Mutating an antibody Fv against a nematode glutathione transferase

The target was a glutathione transferase from the Rhabditida, possibly just one domain of the protein. Its site was a mostly helical surface, with neighbouring loops and a strand, that mixed hydrophobic and charged side chains.

Target sequence: MPSYQLIYWDARALAEVSRQLFVLSETPFEDIRITRDQWLKKYKEDSPLGKIPILIIDGKKLAQSHAIARYLARKFG

Starting Fv: VH: QVQLQQPGAELVRPGASVKLSCKASGYTFDESLMNWFKQRPDQGLEWIGRIFPEIDLIHYNQKFKDKAILTVDRSSSTAYMQLSSLTSEDSAVYYCTRLYLDVSRGYISDYWGQGTSVTVSS VL: DVVMTQTPLSLPVSLGDQASISCRSSQTFSNKYYGNYLHWYLQKPGQSPKLLIYKVSNRASGVPDRFSGSGSGTDFTLKISRVEAEDLGVYFCSQLSFRSFTFGGGTKLEIK

Computed backbone of the complex, before any changes:
Amino acid sequence: MPSYQLIYWDARALAEVSRQLFVLSETPFEDIRITRDQWLKKYKEDSPLGKIPILIIDGKKLAQSHAIARYLARKFG
Amino acid sequence: QVQLQQPGAELVRPGASVKLSCKASGYTFDESLMNWFKQRPDQGLEWIGRIFPEIDLIHYNQKFKDKAILTVDRSSSTAYMQLSSLTSEDSAVYYCTRLYLDVSRGYISDYWGQGTSVTVSS
Amino acid sequence: DVVMTQTPLSLPVSLGDQASISCRSSQTFSNKYYGNYLHWYLQKPGQSPKLLIYKVSNRASGVPDRFSGSGSGTDFTLKISRVEAEDLGVYFCSQLSFRSFTFGGGTKLEIK
């Protein structure tokens, strides 16, 4: 099983449908909720598009909330 | 407060189609799943399908794949179900339900509309 | 296809009795990370179903502690320690999954 890390704010918003897909599919994931300081100091430089949410799959990064959600839907489906 | 507003009744002719509405309020429409159920007294509750509004992803019960079409209008927070080629077997109460799976606390929240009674009469 | 089988179909009781309702699934559903999405619903006369128990044994908000759920594998039980008039109605077990949401046939709890 791949490892999954979903990175977003401590908020529902753009990440929530992806969180729903993980929980409904019973797929374990790391729900990483970052602060703005962590974003600026650590995550933004390594982000594909300078935006969150980001899904990391075995070290590979996928950006944009709808692309993430549709990827997960196909993977679990 | 979560509300799911459904019309109370629809009277339709055999062979026709009907489009049932479910207007949501009291929560962020895109953050929850919408399920649809059929209930007849002699057959209990049957799951028709589920739609994920933000990404327009739909899962159908195979039994209803050729009977029902699920859609949403995100701008009005409204879910729709169109039923086609109606027969007496389609006479039932149809519910929309809002499903939310809380990731951090692990609980499940589930709200049901009051249902639409569809009567297919000759 | 998942089949949820409930017994009994009708359960006549006197107020204050203990009641026990059985649910059996055609498949085992269990996940070490999230548990089993086996749920119980109550539909009172003239109302829509309402969630009573989620994930086998967790009471939904506002549900009295006289309701308890248990079970594992394919066999699950709902118990009511002391039946009250407001508990009358039809009880359904259900299994939620990624691609389905299956209900049992129901058990009518009624006064004998």

All structures and binding effects here were predicted by computation, and none should be taken as an experimental result. Numbering ran sequentially along each chain, and the starting Fv served as the first lead.

Trial 1 changed heavy-chain Y to R at position 100, in CDR-H3. The tyrosine had hydrogen-bonded to target R12 and E16 and lain against both and Q20. The result was a large predicted loss, and the complex could not be placed reliably. Arginine probably suited the spot poorly, removing the ring and adding positive charge beside R12.

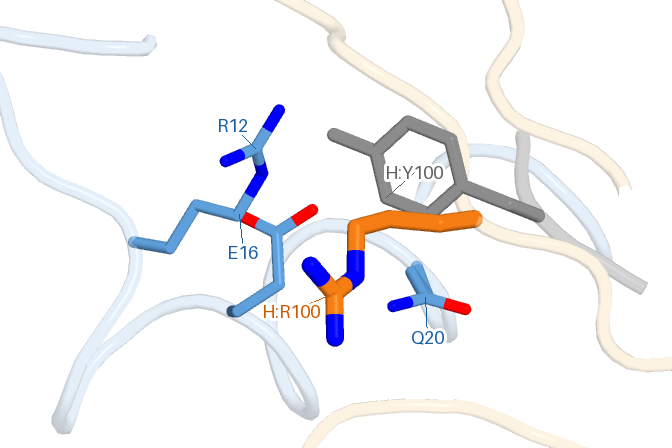
Heavy-chain Y to R at position 100 near R12, E16 and Q20, with the old side chain gray, the new one orange and target residues blue. In every panel, a dashed line is a polar contact in that particular model; only those that persist from model to model count as bonds in the text.

Trial 2 combined heavy-chain L to V at position 33, R to K at 50 and V to I at 103 with light-chain Y to V at 37. Heavy-chain L33 had grazed target L24, R50 had rested on it, and V103 had met R19, V23 and F29. Light-chain Y37 had touched target V23 and E26, hydrogen-bonding to the V23 backbone. The modelled interface deteriorated sharply. No dependable pose emerged, and no single mutation could be blamed.

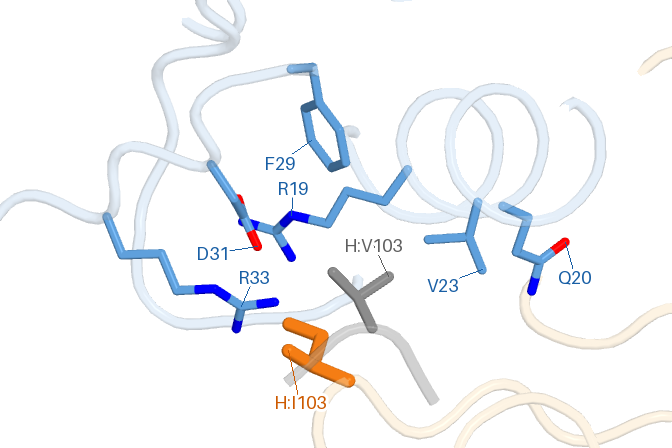
Heavy-chain V to I at position 103, with target R19, Q20, V23, F29, D31 and R33.

Trial 3 changed light-chain L to F at position 96, a CDR-L3 residue that sat against target L24. This was computed to be highly unfavorable. The pose was again uncertain, perhaps because the space could not take a rigid ring.

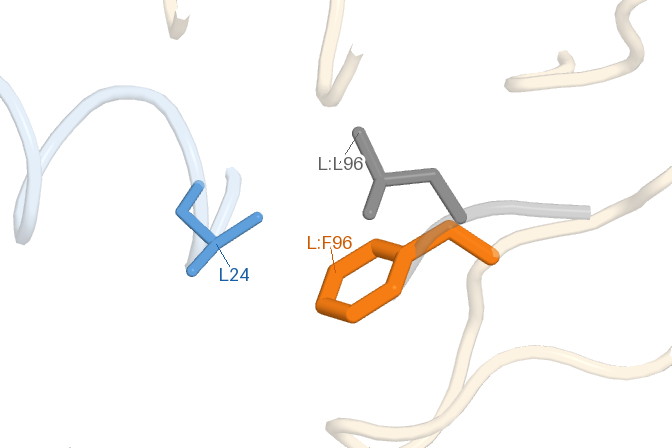
Light-chain L to F at position 96 beside target L24, with the variant overlaid on the earlier pose.

Trial 4 made heavy-chain L to F at position 57, H to F at 59 and S to P at 104, plus light-chain N to R at 31. Heavy-chain L57 had touched target A73, while H59 and S104 had no lasting contacts. Light-chain N31 had hydrogen-bonded to the backbone of target E26. The set gave a predicted gain and became the current lead. In CDR-H2, F57 spanned target A73 and R74, and F59 covered G77. Heavy-chain P104 only brushed target R33, as light-chain R31 did E26, but light-chain K32 and Y33 gained backbone hydrogen bonds to E26. Rings lying over small target residues plausibly helped, though no mutation was isolated.

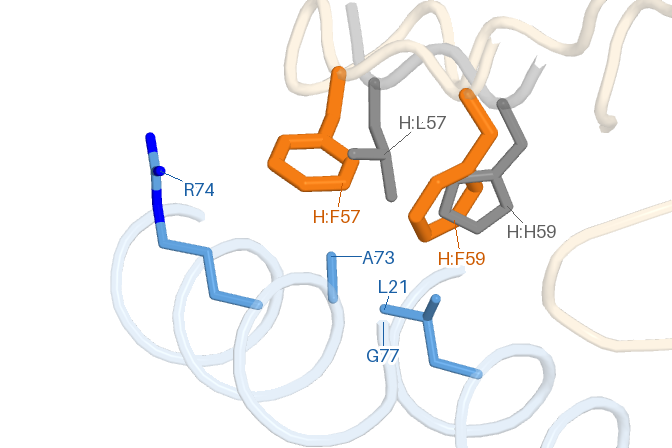
Heavy-chain L to F at position 57 and H to F at 59, with target L21, A73, R74 and G77.

Trial 5 changed heavy-chain E to F at position 54. The glutamate had touched target V17 and hydrogen-bonded to H66. The modelled interface improved, and this mutation was also carried forward. The ring nestled among target L14, V17, S65, H66 and A69, while heavy-chain L33 now met Q20. Filling this largely nonpolar patch apparently outweighed the lost hydrogen bond.

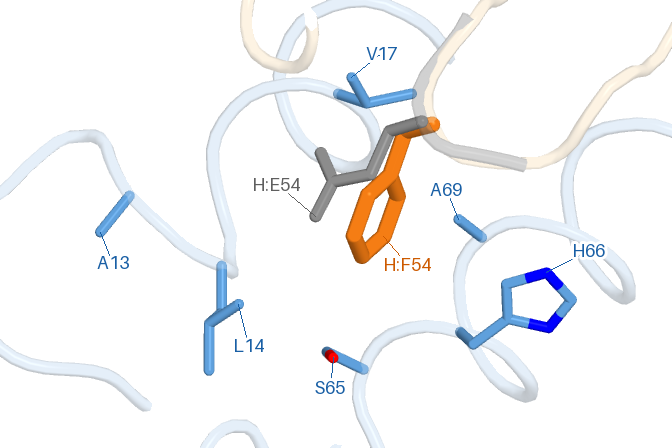
Heavy-chain E to F at position 54 among target A13, L14, V17, S65, H66 and A69.

Trial 6 changed light-chain Y to T at position 37, where the CDR-L1 ring leaned on target V23. It was expected to hurt badly. Threonine made no lasting contact, and heavy-chain F54 lost target L14. A short, branched side chain probably could not reach the helix, which may also have applied to the valine in trial 2.

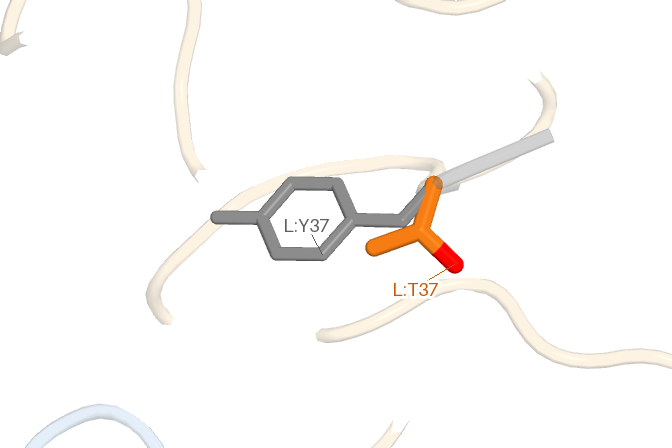
Light-chain Y to T at position 37, with the old binder overlaid on the new pose and no target residue near enough to draw.

Trial 7 made light-chain S to Q at position 30, Y to M at 33, Y to A at 34 and F to W at 98. S30 had brushed target E26, and Y33 had met E26 and P28. Y34 had covered target V23, E26, T27 and F29, with hydrogen bonds to E26 and T27, while F98 had touched L21, L24, S25, F76 and G77. The combination was computed to be unfavorable. W98 kept those partners, added target A73 and hydrogen-bonded to the F76 backbone. However, Q30 and A34 had no steady partner and M33 only skimmed E26, so a looser CDR-L1 grip was a likely cause.

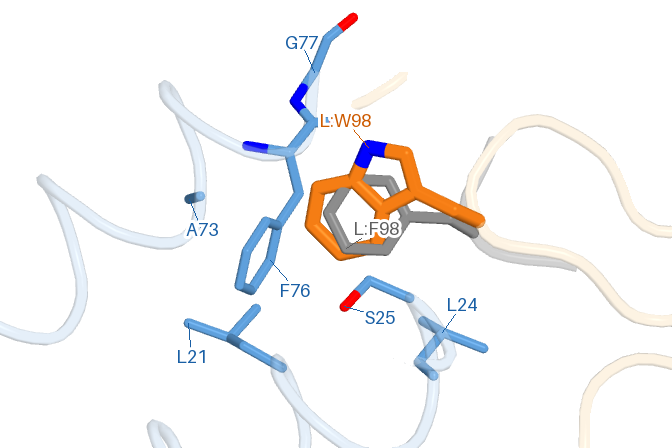
Light-chain F to W at position 98, with target L21, L24, S25, A73, F76 and G77.

Trial 8 changed heavy-chain F to Y at position 57, over target A73 and R74. Predicted binding was essentially unchanged, and the current lead stayed. Tyrosine kept the same partners, its hydroxyl apparently adding little.

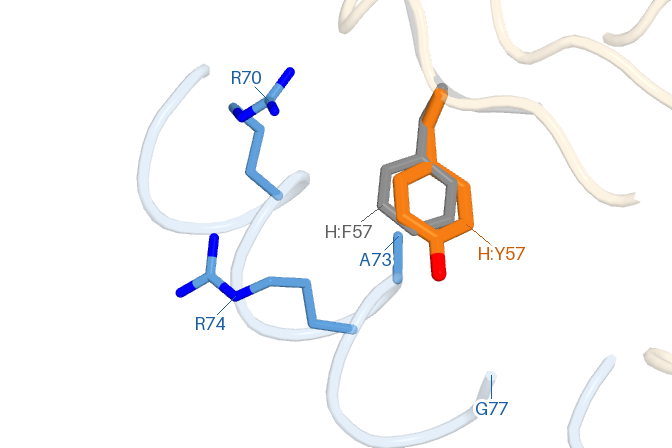
Heavy-chain F to Y at position 57, with target R70, A73, R74 and G77.

Trial 9 combined heavy-chain D to N at position 30, F to W at 54 and Y to H at 107 with light-chain Y to L at 34. Heavy-chain D30 had skimmed target V17, F54 had filled the patch around it, and Y107 had no steady partner. Light-chain Y34 had lain along the target's E26 loop. A predicted loss followed. N30 and H107 changed little, and W54 gained a backbone hydrogen bond to target H66 but lost L14. Light-chain L34 merely grazed E26, so either aromatic replacement could have been responsible.

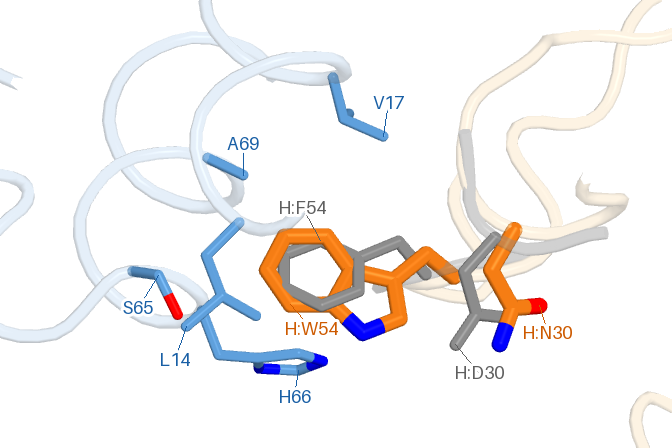
Heavy-chain F to W at position 54 and D to N at 30, with target L14, V17, S65, H66 and A69.

Trial 10 made heavy-chain S to I at position 32 and L to V at 101, with light-chain G to F at 35 and F to V at 98. Heavy-chain S32 had brushed target Q20, and L101 had met Q20, V23 and L24. Light-chain G35 had skimmed target E26, and F98 had bridged the L21 and F76 helices. Together they were expected to hurt. Heavy-chain I32 grazed target R12, and V101 kept its backbone bond to Q20 but lost L24. Light-chain F35 gained target V23 and L24, while V98 gained a backbone bond to L24 but lost L21 and G77. The shorter side chains may have cost more than the new ring supplied.

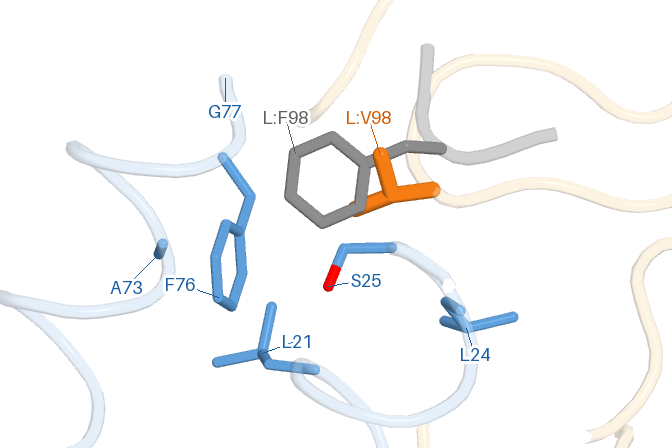
Light-chain F to V at position 98, with target L21, L24, S25, A73, F76 and G77.

Trial 11 combined heavy-chain F to I at position 57 and Y to W at 100 with light-chain Y to L at 34 and F to S at 98. These rings had covered, respectively, target A73 and R74, R12 through Q20, the E26 loop, and the area between L21 and F76. The predicted loss was large. Heavy-chain I57 traded target R74 for A69, and W100 touched only R12, without the tyrosine's hydrogen bonds. Light-chain L34 lost contact, and S98 retained only target L24 and S25. The damage was probably shared.

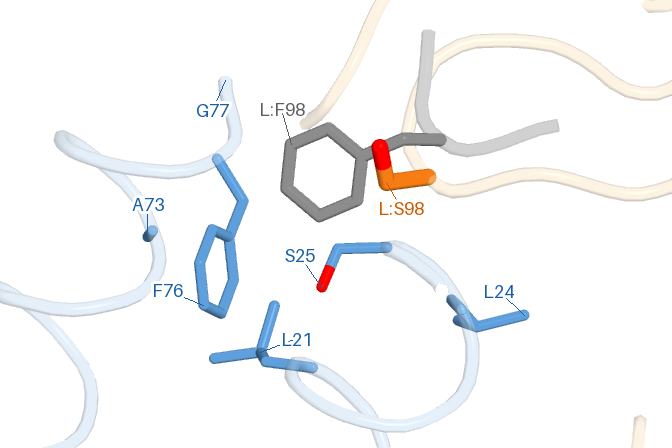
Light-chain F to S at position 98, with target L21, L24, S25, A73, F76 and G77.

Trial 12 changed heavy-chain L to Q at position 33, a CDR-H1 residue resting on target Q20. The mutation was computed to be neutral and was not kept. Glutamine only brushed target L24, suggesting that the Q20 contact was dispensable.

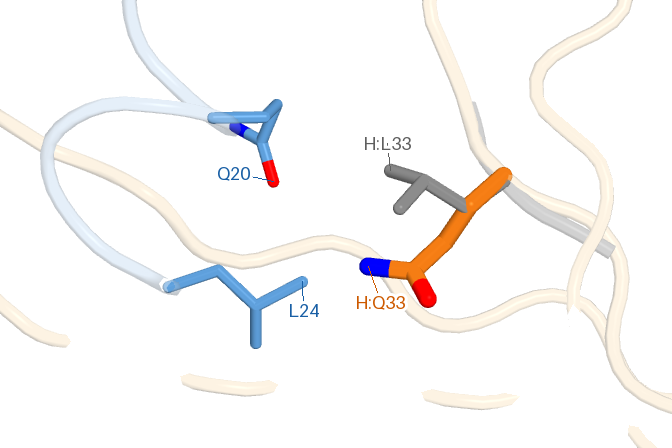
Heavy-chain L to Q at position 33, with target Q20 and L24.

Trial 13 changed heavy-chain P to E at position 104, where proline had grazed target R33. This was computed to be favorable, and the variant became the current lead. E104 formed a salt bridge with R33, and heavy-chain D102 gained one with target R12. Light-chain Y34 also hydrogen-bonded to the target's F29 backbone. The charge pairing seemingly outweighed repulsion from nearby target D10.

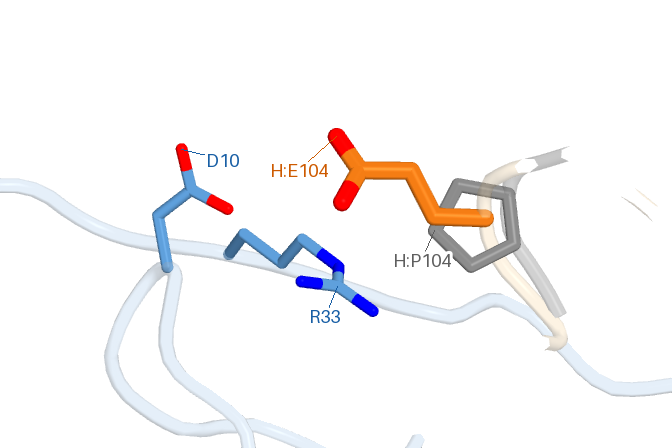
Heavy-chain P to E at position 104, with target D10 and R33.

Trial 14 changed heavy-chain L to A at position 33, again beside target Q20. The modelled interface deteriorated. Alanine made no steady contact, heavy-chain Y100 no longer rested on target Q20, and heavy-chain E31 no longer packed against A13. Since glutamine had been tolerated, this position probably needed bulk to support its neighbours.

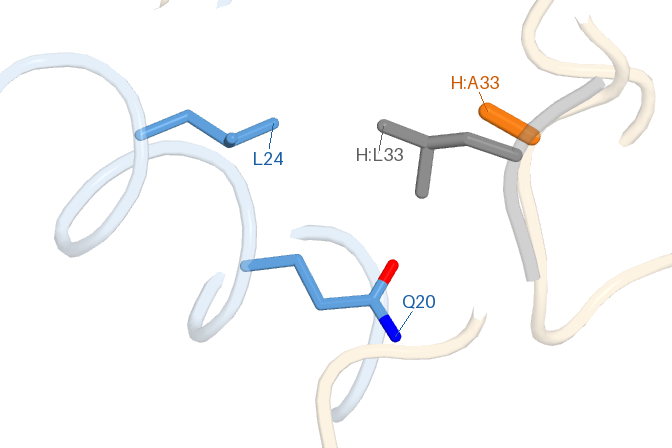
Heavy-chain L to A at position 33, with target Q20 and L24.

Trial 15 made heavy-chain S to P at position 32, F to Y at 54, I to F at 55 and V to I at 103. S32 had skimmed target Q20, F54 had occupied the V17 patch, I55 had met H66, A69 and R70, and V103 had touched R19, V23 and F29. The set was expected to hurt severely. P32 and I103 kept their partners. Y54 hydrogen-bonded to target S65 and H66 but lost L14 and A69, while F55 shifted toward V17, L21 and A73 and lost its backbone bond to R70. The adjacent rings may have crowded each other, though the contacts did not single out a cause.

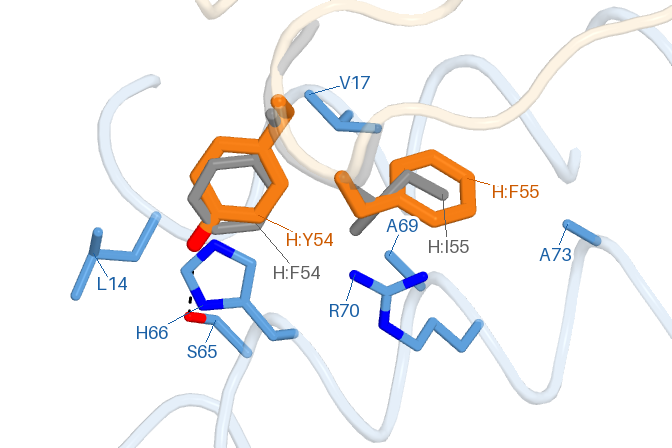
Heavy-chain F to Y at position 54 and I to F at 55, with target L14, V17, S65, H66, A69, R70 and A73.

Trial 16 changed light-chain Y to F at position 37, against target V23. There was no appreciable predicted change, so the current lead stayed. Phenylalanine touched V23 and L24, although light-chain Y34 lost its hydrogen bond to target F29. Set beside the threonine result, this suggested that the ring mattered more than the hydroxyl.

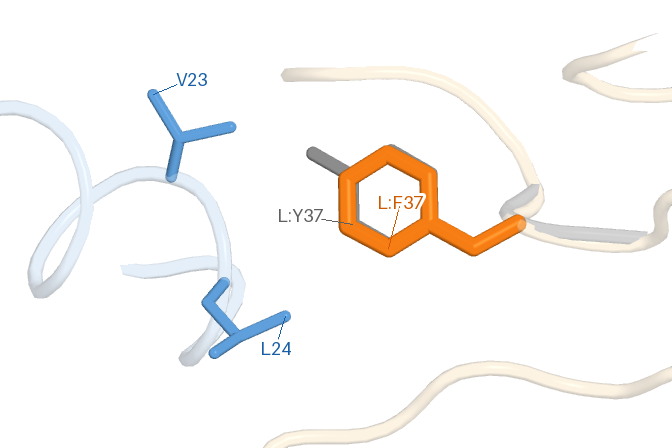
Light-chain Y to F at position 37, with target V23 and L24.

The best design came from trial 13, with a confidently modelled interface and a large predicted gain over the start. It carried heavy-chain F54, F57, F59 and E104 and light-chain R31.

Final Fv: VH: QVQLQQPGAELVRPGASVKLSCKASGYTFDESLMNWFKQRPDQGLEWIGRIFPFIDFIFYNQKFKDKAILTVDRSSSTAYMQLSSLTSEDSAVYYCTRLYLDVERGYISDYWGQGTSVTVSS VL: DVVMTQTPLSLPVSLGDQASISCRSSQTFSRKYYGNYLHWYLQKPGQSPKLLIYKVSNRASGVPDRFSGSGSGTDFTLKISRVEAEDLGVYFCSQLSFRSFTFGGGTKLEIK

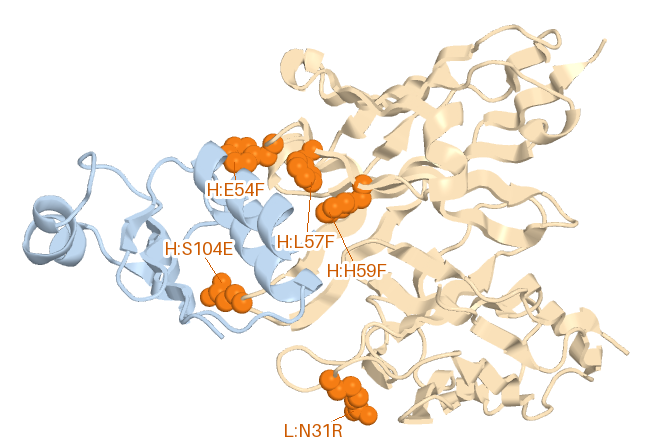
The final complex, with the target pale blue, the binder pale orange and side chains that differ from the start as orange spheres.

Overall, the predictions favored nonpolar cover for the target's helices and charge pairing at the edge of the site. On the heavy chain, that meant phenylalanine at 54 by target V17 and A69, tyrosine at 100 by R12 and E16, and glutamate at 104 facing R33. Position 57 accepted phenylalanine or tyrosine, and 33 accepted leucine or glutamine. On the light chain, the predictions favored a ring at 37 against target V23 and leucine at 96 against L24. Grouped trials gave weaker support to light-chain Y34 along the E26 loop and F98 between the helices. The mutations to avoid were arginine at heavy-chain 100, alanine at heavy-chain 33, threonine at light-chain 37 and phenylalanine at light-chain 96.